An arginine on one of the target's helices was the most distinctive residue of this site, met by loops from both chains of an antibody Fv. The target was a DUF2795 domain-containing protein from Gammaproteobacteria.

Target sequence: MAYDPTQVATYLEGAEFPATGGELAGVAAGNDAPEELLTRLRSFEGRHFQDAPAVAEALTQGTD

Starting Fv: VH: QVQLQQPGAELVQPGTSVRLSCKASGYTFTKYAMHWVKQRPGQGLEWIGEILVGFEKTNYNEKFKTKATLTVDKSSSTAYMQLSSLTSEDSAVYYCTRFDYDLNASPYWGQGTLVTVSA VL: DIQMTQSPASLSASVGETVTITCRASGNILRFLAWYQQKQGKSPQLLVYNANKLADGVPSRFSGSESGTQYSLKINSLQPEDFGSYYCQHTRFRPYTFGSGTKLELK

Folding the sequences together gives this model.
């Protein structure tokens, strides 16, 4: 599933970058993100991201 | 370093309530979830629920939904669990533990509070 | 809810033996599984996260693996400090349930 960067940014509202996948999963959980998105963010574990667009790109590339 | 401080014991009477505390230090309290776990003497571990500290959002195991209430005081970096309508079934050790989404697991645990509900 | 069926409930072994403890998930948990060690009178300590990754400071004689919905913890060459109780926990969907535990005792 491809994720729209605007939708991702909404679920990551309040995140402070740089951030790990786990930190972003915590924020997304607090913003009521869908379980599929939470699972994907949690699978990134400690991988660092510099901003929300980088997260959205990783989500798109990791659809496999 | 990361520490979760819990009182060692609480002796309480049936039908009353108790509020257990978990003082966090050594990390940014609002960036993690706090989980609570029950262990009856000689028994296994039961997941009670979580609080997403920064959002103050709770999710409970249905078994404990009417028994436990999770809260936080962000200014003192302290998480709380209130147990209501105490019975002998509530006599147990209660752990707080920090859930780490980088690990999808809990690397830090309090020492546990032994709650004894006297007859 | 996803149930974790842990076996065996108890296990006696000697120092130097290799043992395996298993947990079977009732649904797909996508390797969101942790193993904890709990020594008597102490708090649980994380050994393995995400099915097969060792937590910091855990000796390499511990390893985790999975096949389908079955997850295993293997302890090679048991040491005296390895005796105690072991629990798995899945962390995919709430509630994050634990296995019933395995008590590992010195024979």
């Amino acid at each position: 599933m491809a994720y729209d960067p605007t939708q991702v940014a909404t679920y990551l509202e309040g995140a402070e970058f740089p951030a790990t996948g786990g930190e972003l999963a915590g924020v997304a959980a607090g913003n009521d993100a869908p379980e599929e998105l939470l699972t994907r963010l949690r699978s990134f574990e400690g991988r660092h991201f510099q901003d929300a667009p980088a997260v959205a790109e990783a989500l798109t590339q990791g659809t496999d | 370093q990361v520490q979760l401080q819990q009182p060692g014991a609480e002796l309480v009477q049936p039908g009353t309530s108790v509020r257990l505390s978990c003082k966090a230090s050594g990390y940014t309290f609002t960036k993690y979830a706090m989980h609570w776990v029950k262990q009856r003497p000689g028994q296994g571990l039961e997941w009670i629920g979580e609080i997403l500290v920064g959002f103050e959002k709770t999710n409970y195991n249905e078994k404990f939904k009417t028994k436990a209430t999770l809260t936080v005081d962000k200014s003192s970096s302290t998480a709380y669990m209130q147990l209501s309508s105490l019975t002998s079934e509530d006599s147990a050790v209660y752990y707080c533990t920090r859930f780490d989404y980088d690990l999808n697991a809990s690397p830090y645990w309090g020492q546990g509070t032994l709650v004894t509900v006297s007859a | 809810d996803i149930q974790m069926t842990q076996s065996p409930a108890s296990l006696s072994a000697s120092v130097g033996e290799t043992v395996t403890i298993t947990c079977r998930a009732s649904g797909n948990i996508l390797r969101f599984l942790a193993w904890y060690q709990q020594k008597q009178g102490k708090s649980p300590q994380l050994l393995v996260y995400n099915a097969n990754k060792l937590a910091d400071g855990v000796p390499s004689r511990f390893s985790g693996s999975e096949s389908g919905t079955q997850y295993s913890l293997k302890i090679n060459s048991l040491q005296p400090e390895d005796f105690g109780s072991y629990y798995c926990q899945h962390t995919r969907f709430r509630p994050y349930t634990f296995g019933s535990g395995t008590k590992l005792e010195l024979k």

Nothing was measured in an assay; all structures and effects on binding were predicted by a model. Numbering runs sequentially along each chain.

That arginine, target R42, initially formed hydrogen bonds with heavy-chain N104 and light-chain T91 and R92, while heavy-chain Y101 and light-chain F32 lay against it. Nearby, the heavy chain covered a target helix rich in glycine and alanine.

Heavy-chain D102Y and N104Y were predicted to weaken binding greatly. D102 had hydrogen-bonded to target T20 and the G22 backbone, and N104 to both the side chain and backbone of target R42. The variant had no reliable pose, but bulky rings plausibly could not reproduce the bonds of these short polar residues.

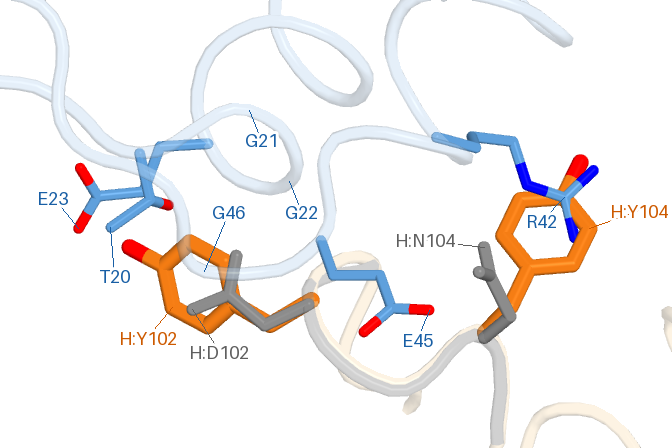
Heavy-chain D102Y and N104Y laid onto the earlier pose near target T20, G22 and R42, with old side chains gray, new ones orange and target residues blue. Each close-up shows one of several predicted models, with close polar atoms joined by dashes; a bond that most other predictions lack is treated as absent in the text.

Heavy-chain F55L with light-chain L30M came out far behind in the prediction. F55 had rested on target V27 and G30, whereas L30 only grazed target T39. With no dependable placement for the variant, neither mutation could be singled out.

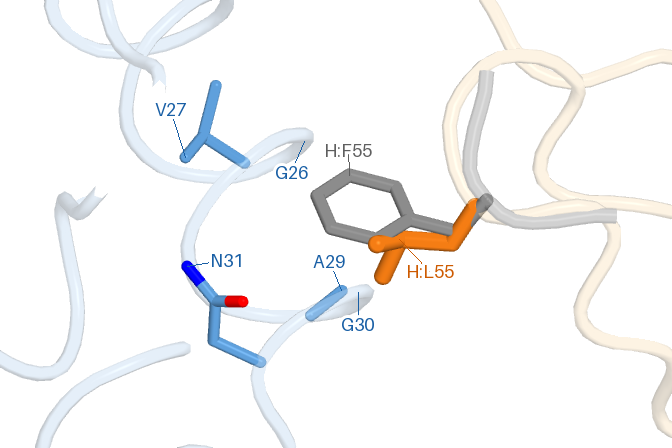
Heavy-chain F55L overlaid on the earlier pose beside target V27 and G30.

Pairing heavy-chain K31N with Y101F was predicted to diminish binding sharply. K31 had brushed target E16, and Y101 had covered target G22, A25, G26 and R42. No clear pose emerged, and the old contacts did not explain so large a loss from such modest changes.

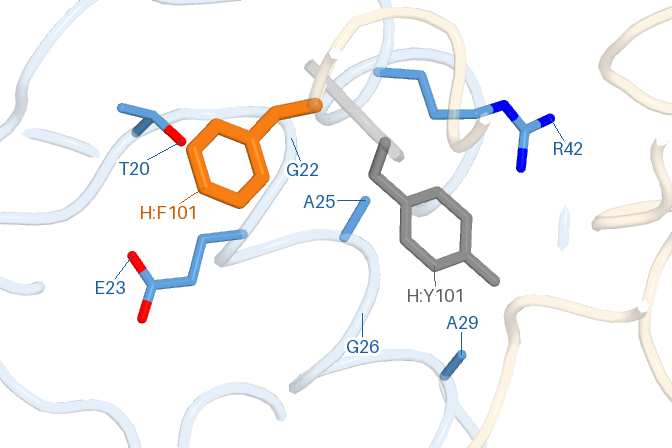
Heavy-chain Y101F with target G22, A25, G26 and R42.

Heavy-chain F55M and F99Y, with light-chain L30W and Y96E, were predicted to be very harmful. The ring over target V27 and G30 was removed, and the other mutations altered marginal contacts with target T39 and R42. The complex could not be modelled with confidence, leaving the cause open.

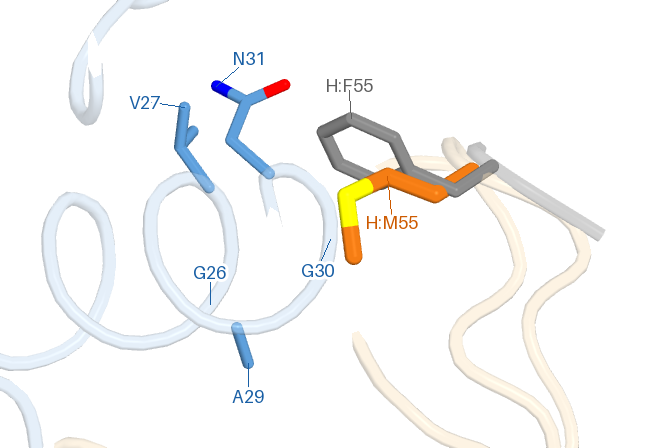
Heavy-chain F55M placed on the earlier pose near target V27 and G30.

Light-chain L30E and F93V were predicted to boost binding, and this variant replaced the start as the running best. E30 still only skimmed target T39, and the smaller V93 kept the contact with target E35. The gain appeared at light-chain R92, which now lay against target T39 and hydrogen-bonded to it. The pair may have helped by letting that residue settle closer.

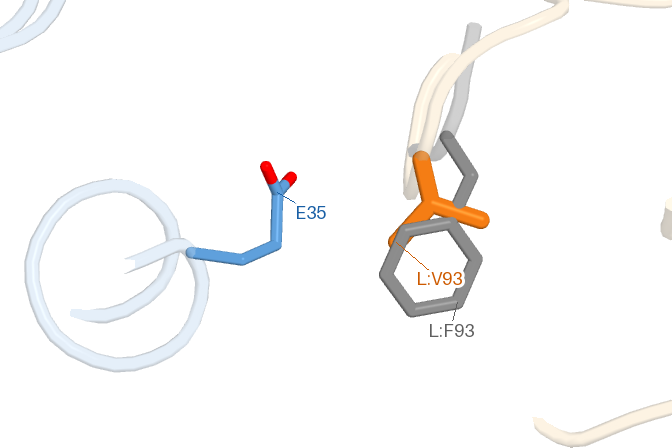
Light-chain F93V beside target E35.

On that background, heavy-chain F55H with light-chain R92Y fell far behind in the prediction. Histidine preserved the contacts with target V27 and G30. Tyrosine, however, gave up R92's salt bridge to target E35 and hydrogen bonds to T39 and R42, and light-chain V93 lost its contact with target E35. This pointed to R92Y as the likelier cause, although it was not tested alone.

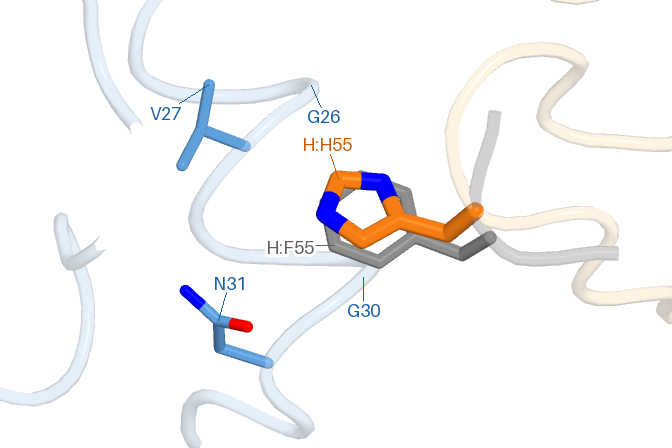
Heavy-chain F55H against target V27 and G30.

Heavy-chain K57L and light-chain F32T were predicted to weaken binding severely. Leucine could not replace K57's salt bridge with target D32, and threonine offered less surface than the ring that had leaned on target T39 and R42. Either loss could have mattered, as no trustworthy pose was obtained.

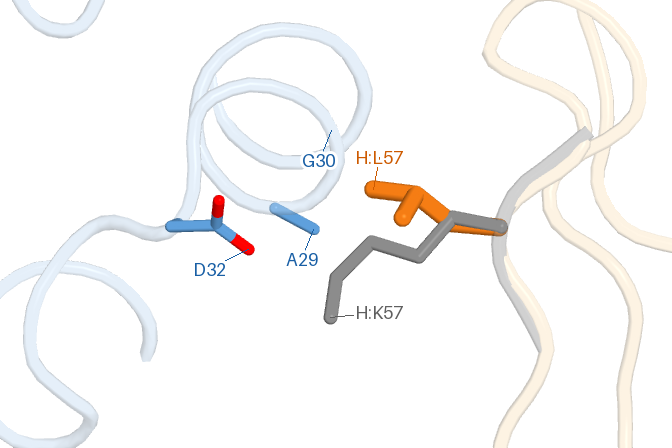
Heavy-chain K57L superimposed on the earlier pose near target A29, G30 and D32.

Combining heavy-chain D102W with light-chain K53E, T91G and R92L was predicted to be highly harmful. The original residues had supplied hydrogen bonds to target T20, G22, T39 and R42, and salt bridges to E35 and E45. The new arrangement was uncertain, but stripping polar side chains while putting an acid near target E45 probably spoiled the chemical match.

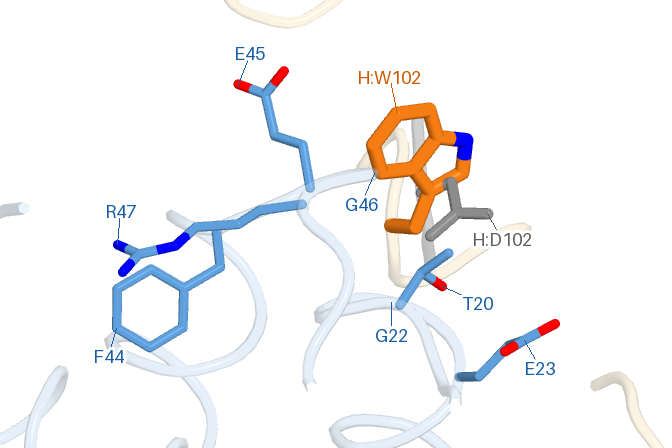
Heavy-chain D102W laid onto the earlier pose near target T20, G22 and E45.

Heavy-chain F55S with Y101W was predicted to be harmless, though no improvement, and was not kept. Serine held on to target G30 but lost V27, while tryptophan retained the tyrosine's contacts and reached target A29. One change may have offset the other. In this pairing, at least, position 55 did not need a ring.

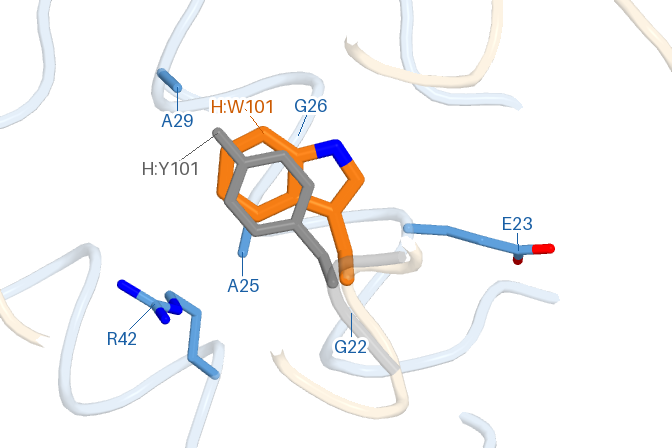
Heavy-chain Y101W over target G22, A25, G26, A29 and R42.

Heavy-chain Y101E and light-chain E30N greatly diminished predicted binding. E30 had only a glancing contact with target T39, but Y101 had covered target G22, A25 and G26. Such small residues leave a flat surface that likely suits a ring better than a carboxylate, though there was no reliable pose to confirm this.

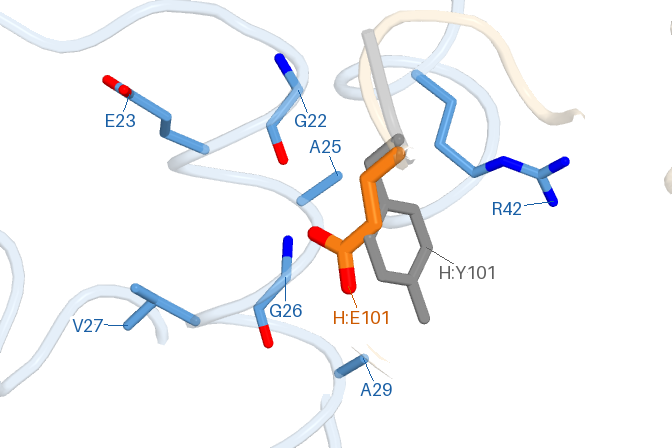
Heavy-chain Y101E overlaid on the earlier pose by target G22, A25, G26 and R42.

Heavy-chain G54K, T58A and Y101F, together with light-chain R31I, came out ahead in the prediction, and all were carried forward. From positions with no lasting contact before, K54 brushed target G14 and I31 rested on target E45, while A58 still made none. F101 kept target G22, G26 and R42 but lost A25. Light-chain E30 and R92 gained salt bridges to target R40 and E36, respectively, as light-chain N50 lost its hydrogen bond to target E45.

The new charge pairs may explain the gain, but no single mutation could take credit. Y101F had now appeared in both a losing and a winning variant, suggesting that its context mattered more than the missing hydroxyl.

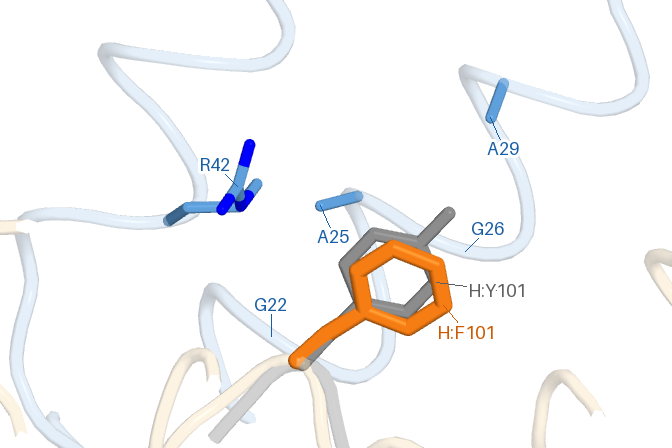
Heavy-chain Y101F facing target G22, G26 and R42.

Light-chain E30Y and T91D were predicted to weaken binding relative to this new running best. D91 turned a hydrogen bond with target R42 into a salt bridge, and light-chain N50 regained its bond to target E45. Yet the salt bridges to target R40 and E36 vanished, as did the packing of heavy-chain F101 on target R42 and light-chain I31 on target E45. An attractive new charge pair apparently did not repay the losses around it.

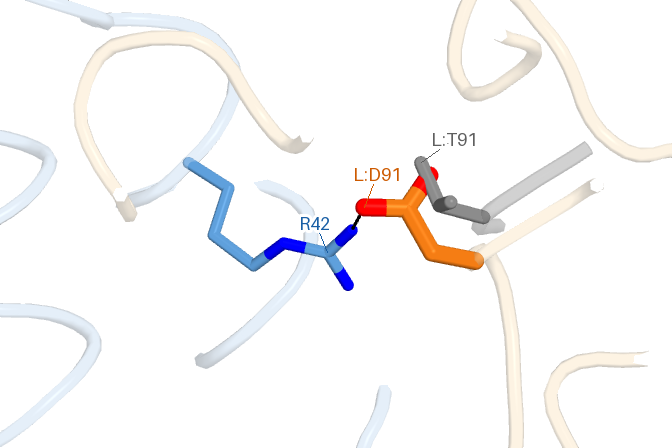
Light-chain T91D next to target R42.

Heavy-chain L52I with light-chain V93Y left predicted binding about level, so the running best stood. The new side chains kept their respective contacts with target A29 and E35. Heavy-chain F55 and F101 picked up target N31 and A25, while light-chain I31 and R92 lost their packing against target E45 and T39, seemingly an even trade.

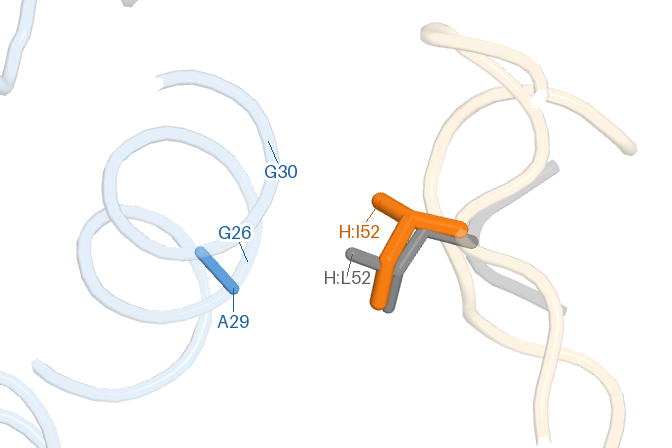
Heavy-chain L52I near target G26, A29 and G30.

Heavy-chain F99R and F101Y, plus light-chain F32P and V93T, came out far behind in the prediction. No pose was convincing. Tyrosine had served at position 101 before, so likelier explanations were the positive charge that F99R brought near target R42 and the loss of the F32 ring from target T39, R42 and S43.

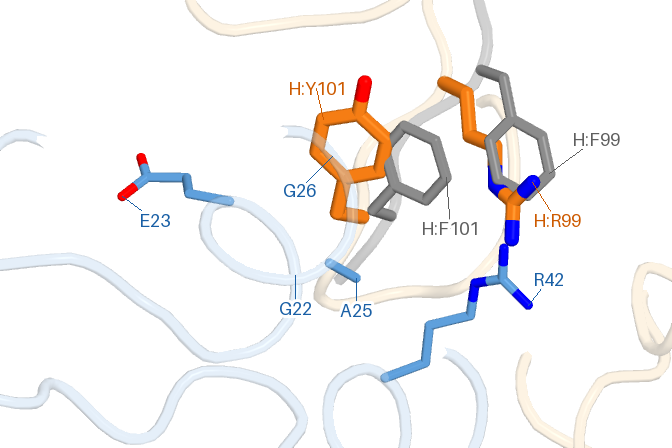
Heavy-chain F101Y and F99R with target G22, G26 and R42.

Heavy-chain K57R, F99R and F101Q with light-chain F32M were predicted to be strongly harmful. K57R preserved the charge that had paired with target D32, but the F101 and F32 rings flanking target R42 were gone, and another arginine was introduced nearby. These changes may have disrupted the surroundings of R42, although the variant could not be placed reliably.

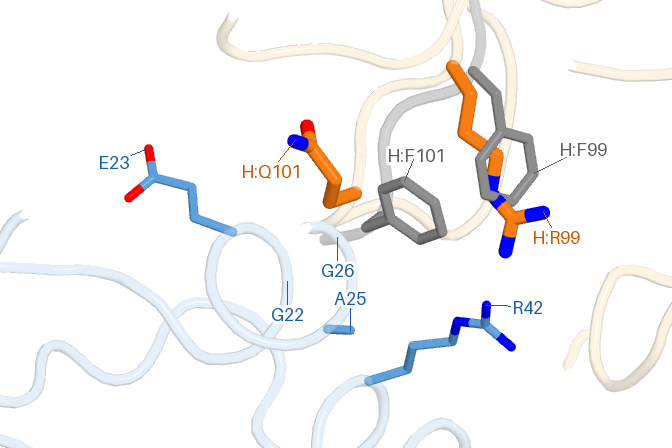
Heavy-chain F101Q and F99R near target G22, A25, G26 and R42.

Heavy-chain V53P and K54R were predicted to strengthen binding, and both joined the running best. Where lysine had merely grazed target G14, arginine hydrogen-bonded to its backbone. Heavy-chain K57 also gained a bond to the target A29 backbone, and heavy-chain F101 reached target A25. Proline, like the valine before it, made no lasting contact, but it may have helped shape the loop.

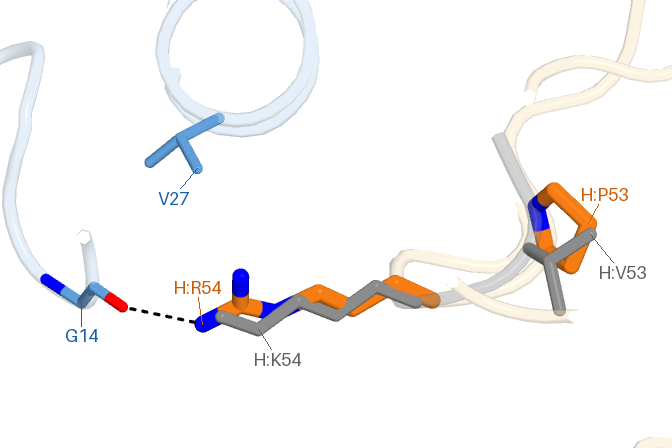
Heavy-chain K54R and V53P with target G14 and V27.

Heavy-chain F101Q with N104Y was predicted to diminish binding steeply. F101 had spanned target G22, A25, G26 and R42, and N104 had hydrogen-bonded to that arginine. No credible pose remained. Each mutation had also featured in an earlier large loss, which suggested, without isolating either, that the ring and the short amide could not trade roles.

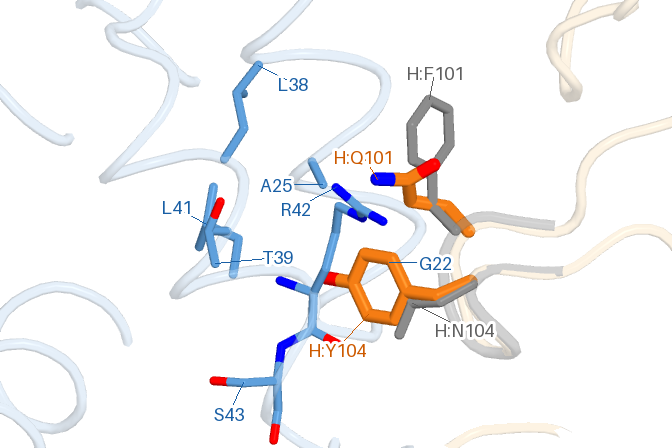
Heavy-chain F101Q and N104Y laid onto the earlier pose near target G22, A25, T39 and R42.

The best design overall carried heavy-chain V53P, G54R, T58A and Y101F with light-chain L30E, R31I and F93V. It came out far ahead of the start in the prediction, with a confidently modelled interface.

Final Fv: VH: QVQLQQPGAELVQPGTSVRLSCKASGYTFTKYAMHWVKQRPGQGLEWIGEILPRFEKANYNEKFKTKATLTVDKSSSTAYMQLSSLTSEDSAVYYCTRFDFDLNASPYWGQGTLVTVSA VL: DIQMTQSPASLSASVGETVTITCRASGNIEIFLAWYQQKQGKSPQLLVYNANKLADGVPSRFSGSESGTQYSLKINSLQPEDFGSYYCQHTRVRPYTFGSGTKLELK

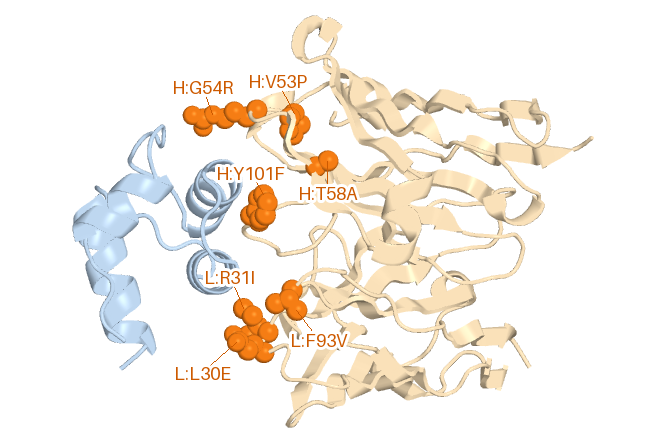
The whole final complex, with the target pale blue, the binder pale orange and side chains that differ from the start as orange spheres.

Taken together, the predictions favored a binder that enclosed target R42 with short polar side chains at heavy-chain N104 and light-chain T91, the backbone of light-chain R92, and aromatic rings at light-chain 32 and heavy-chain 101. The latter ring also covered the glycine-rich helix, where phenylalanine, tyrosine and tryptophan each served in some context. Along that stretch, heavy-chain D102 supplied hydrogen bonds and heavy-chain L52 and F55 supplied nonpolar contact, while heavy-chain R54 reached the target G14 backbone.

Around this core, the predictions favored complementary charges: heavy-chain K31 and K57 opposite target E23 and D32, and light-chain E30, K53, R92 and R94 opposite target R40, E45, E36 and E35. They disfavored variants with bulky rings at heavy-chain 102 or 104, nonaromatic residues at heavy-chain 101 or light-chain 32, arginine at heavy-chain 99, or a replacement for light-chain R92. Because the mutations always came in groups, each of these preferences remained an inference.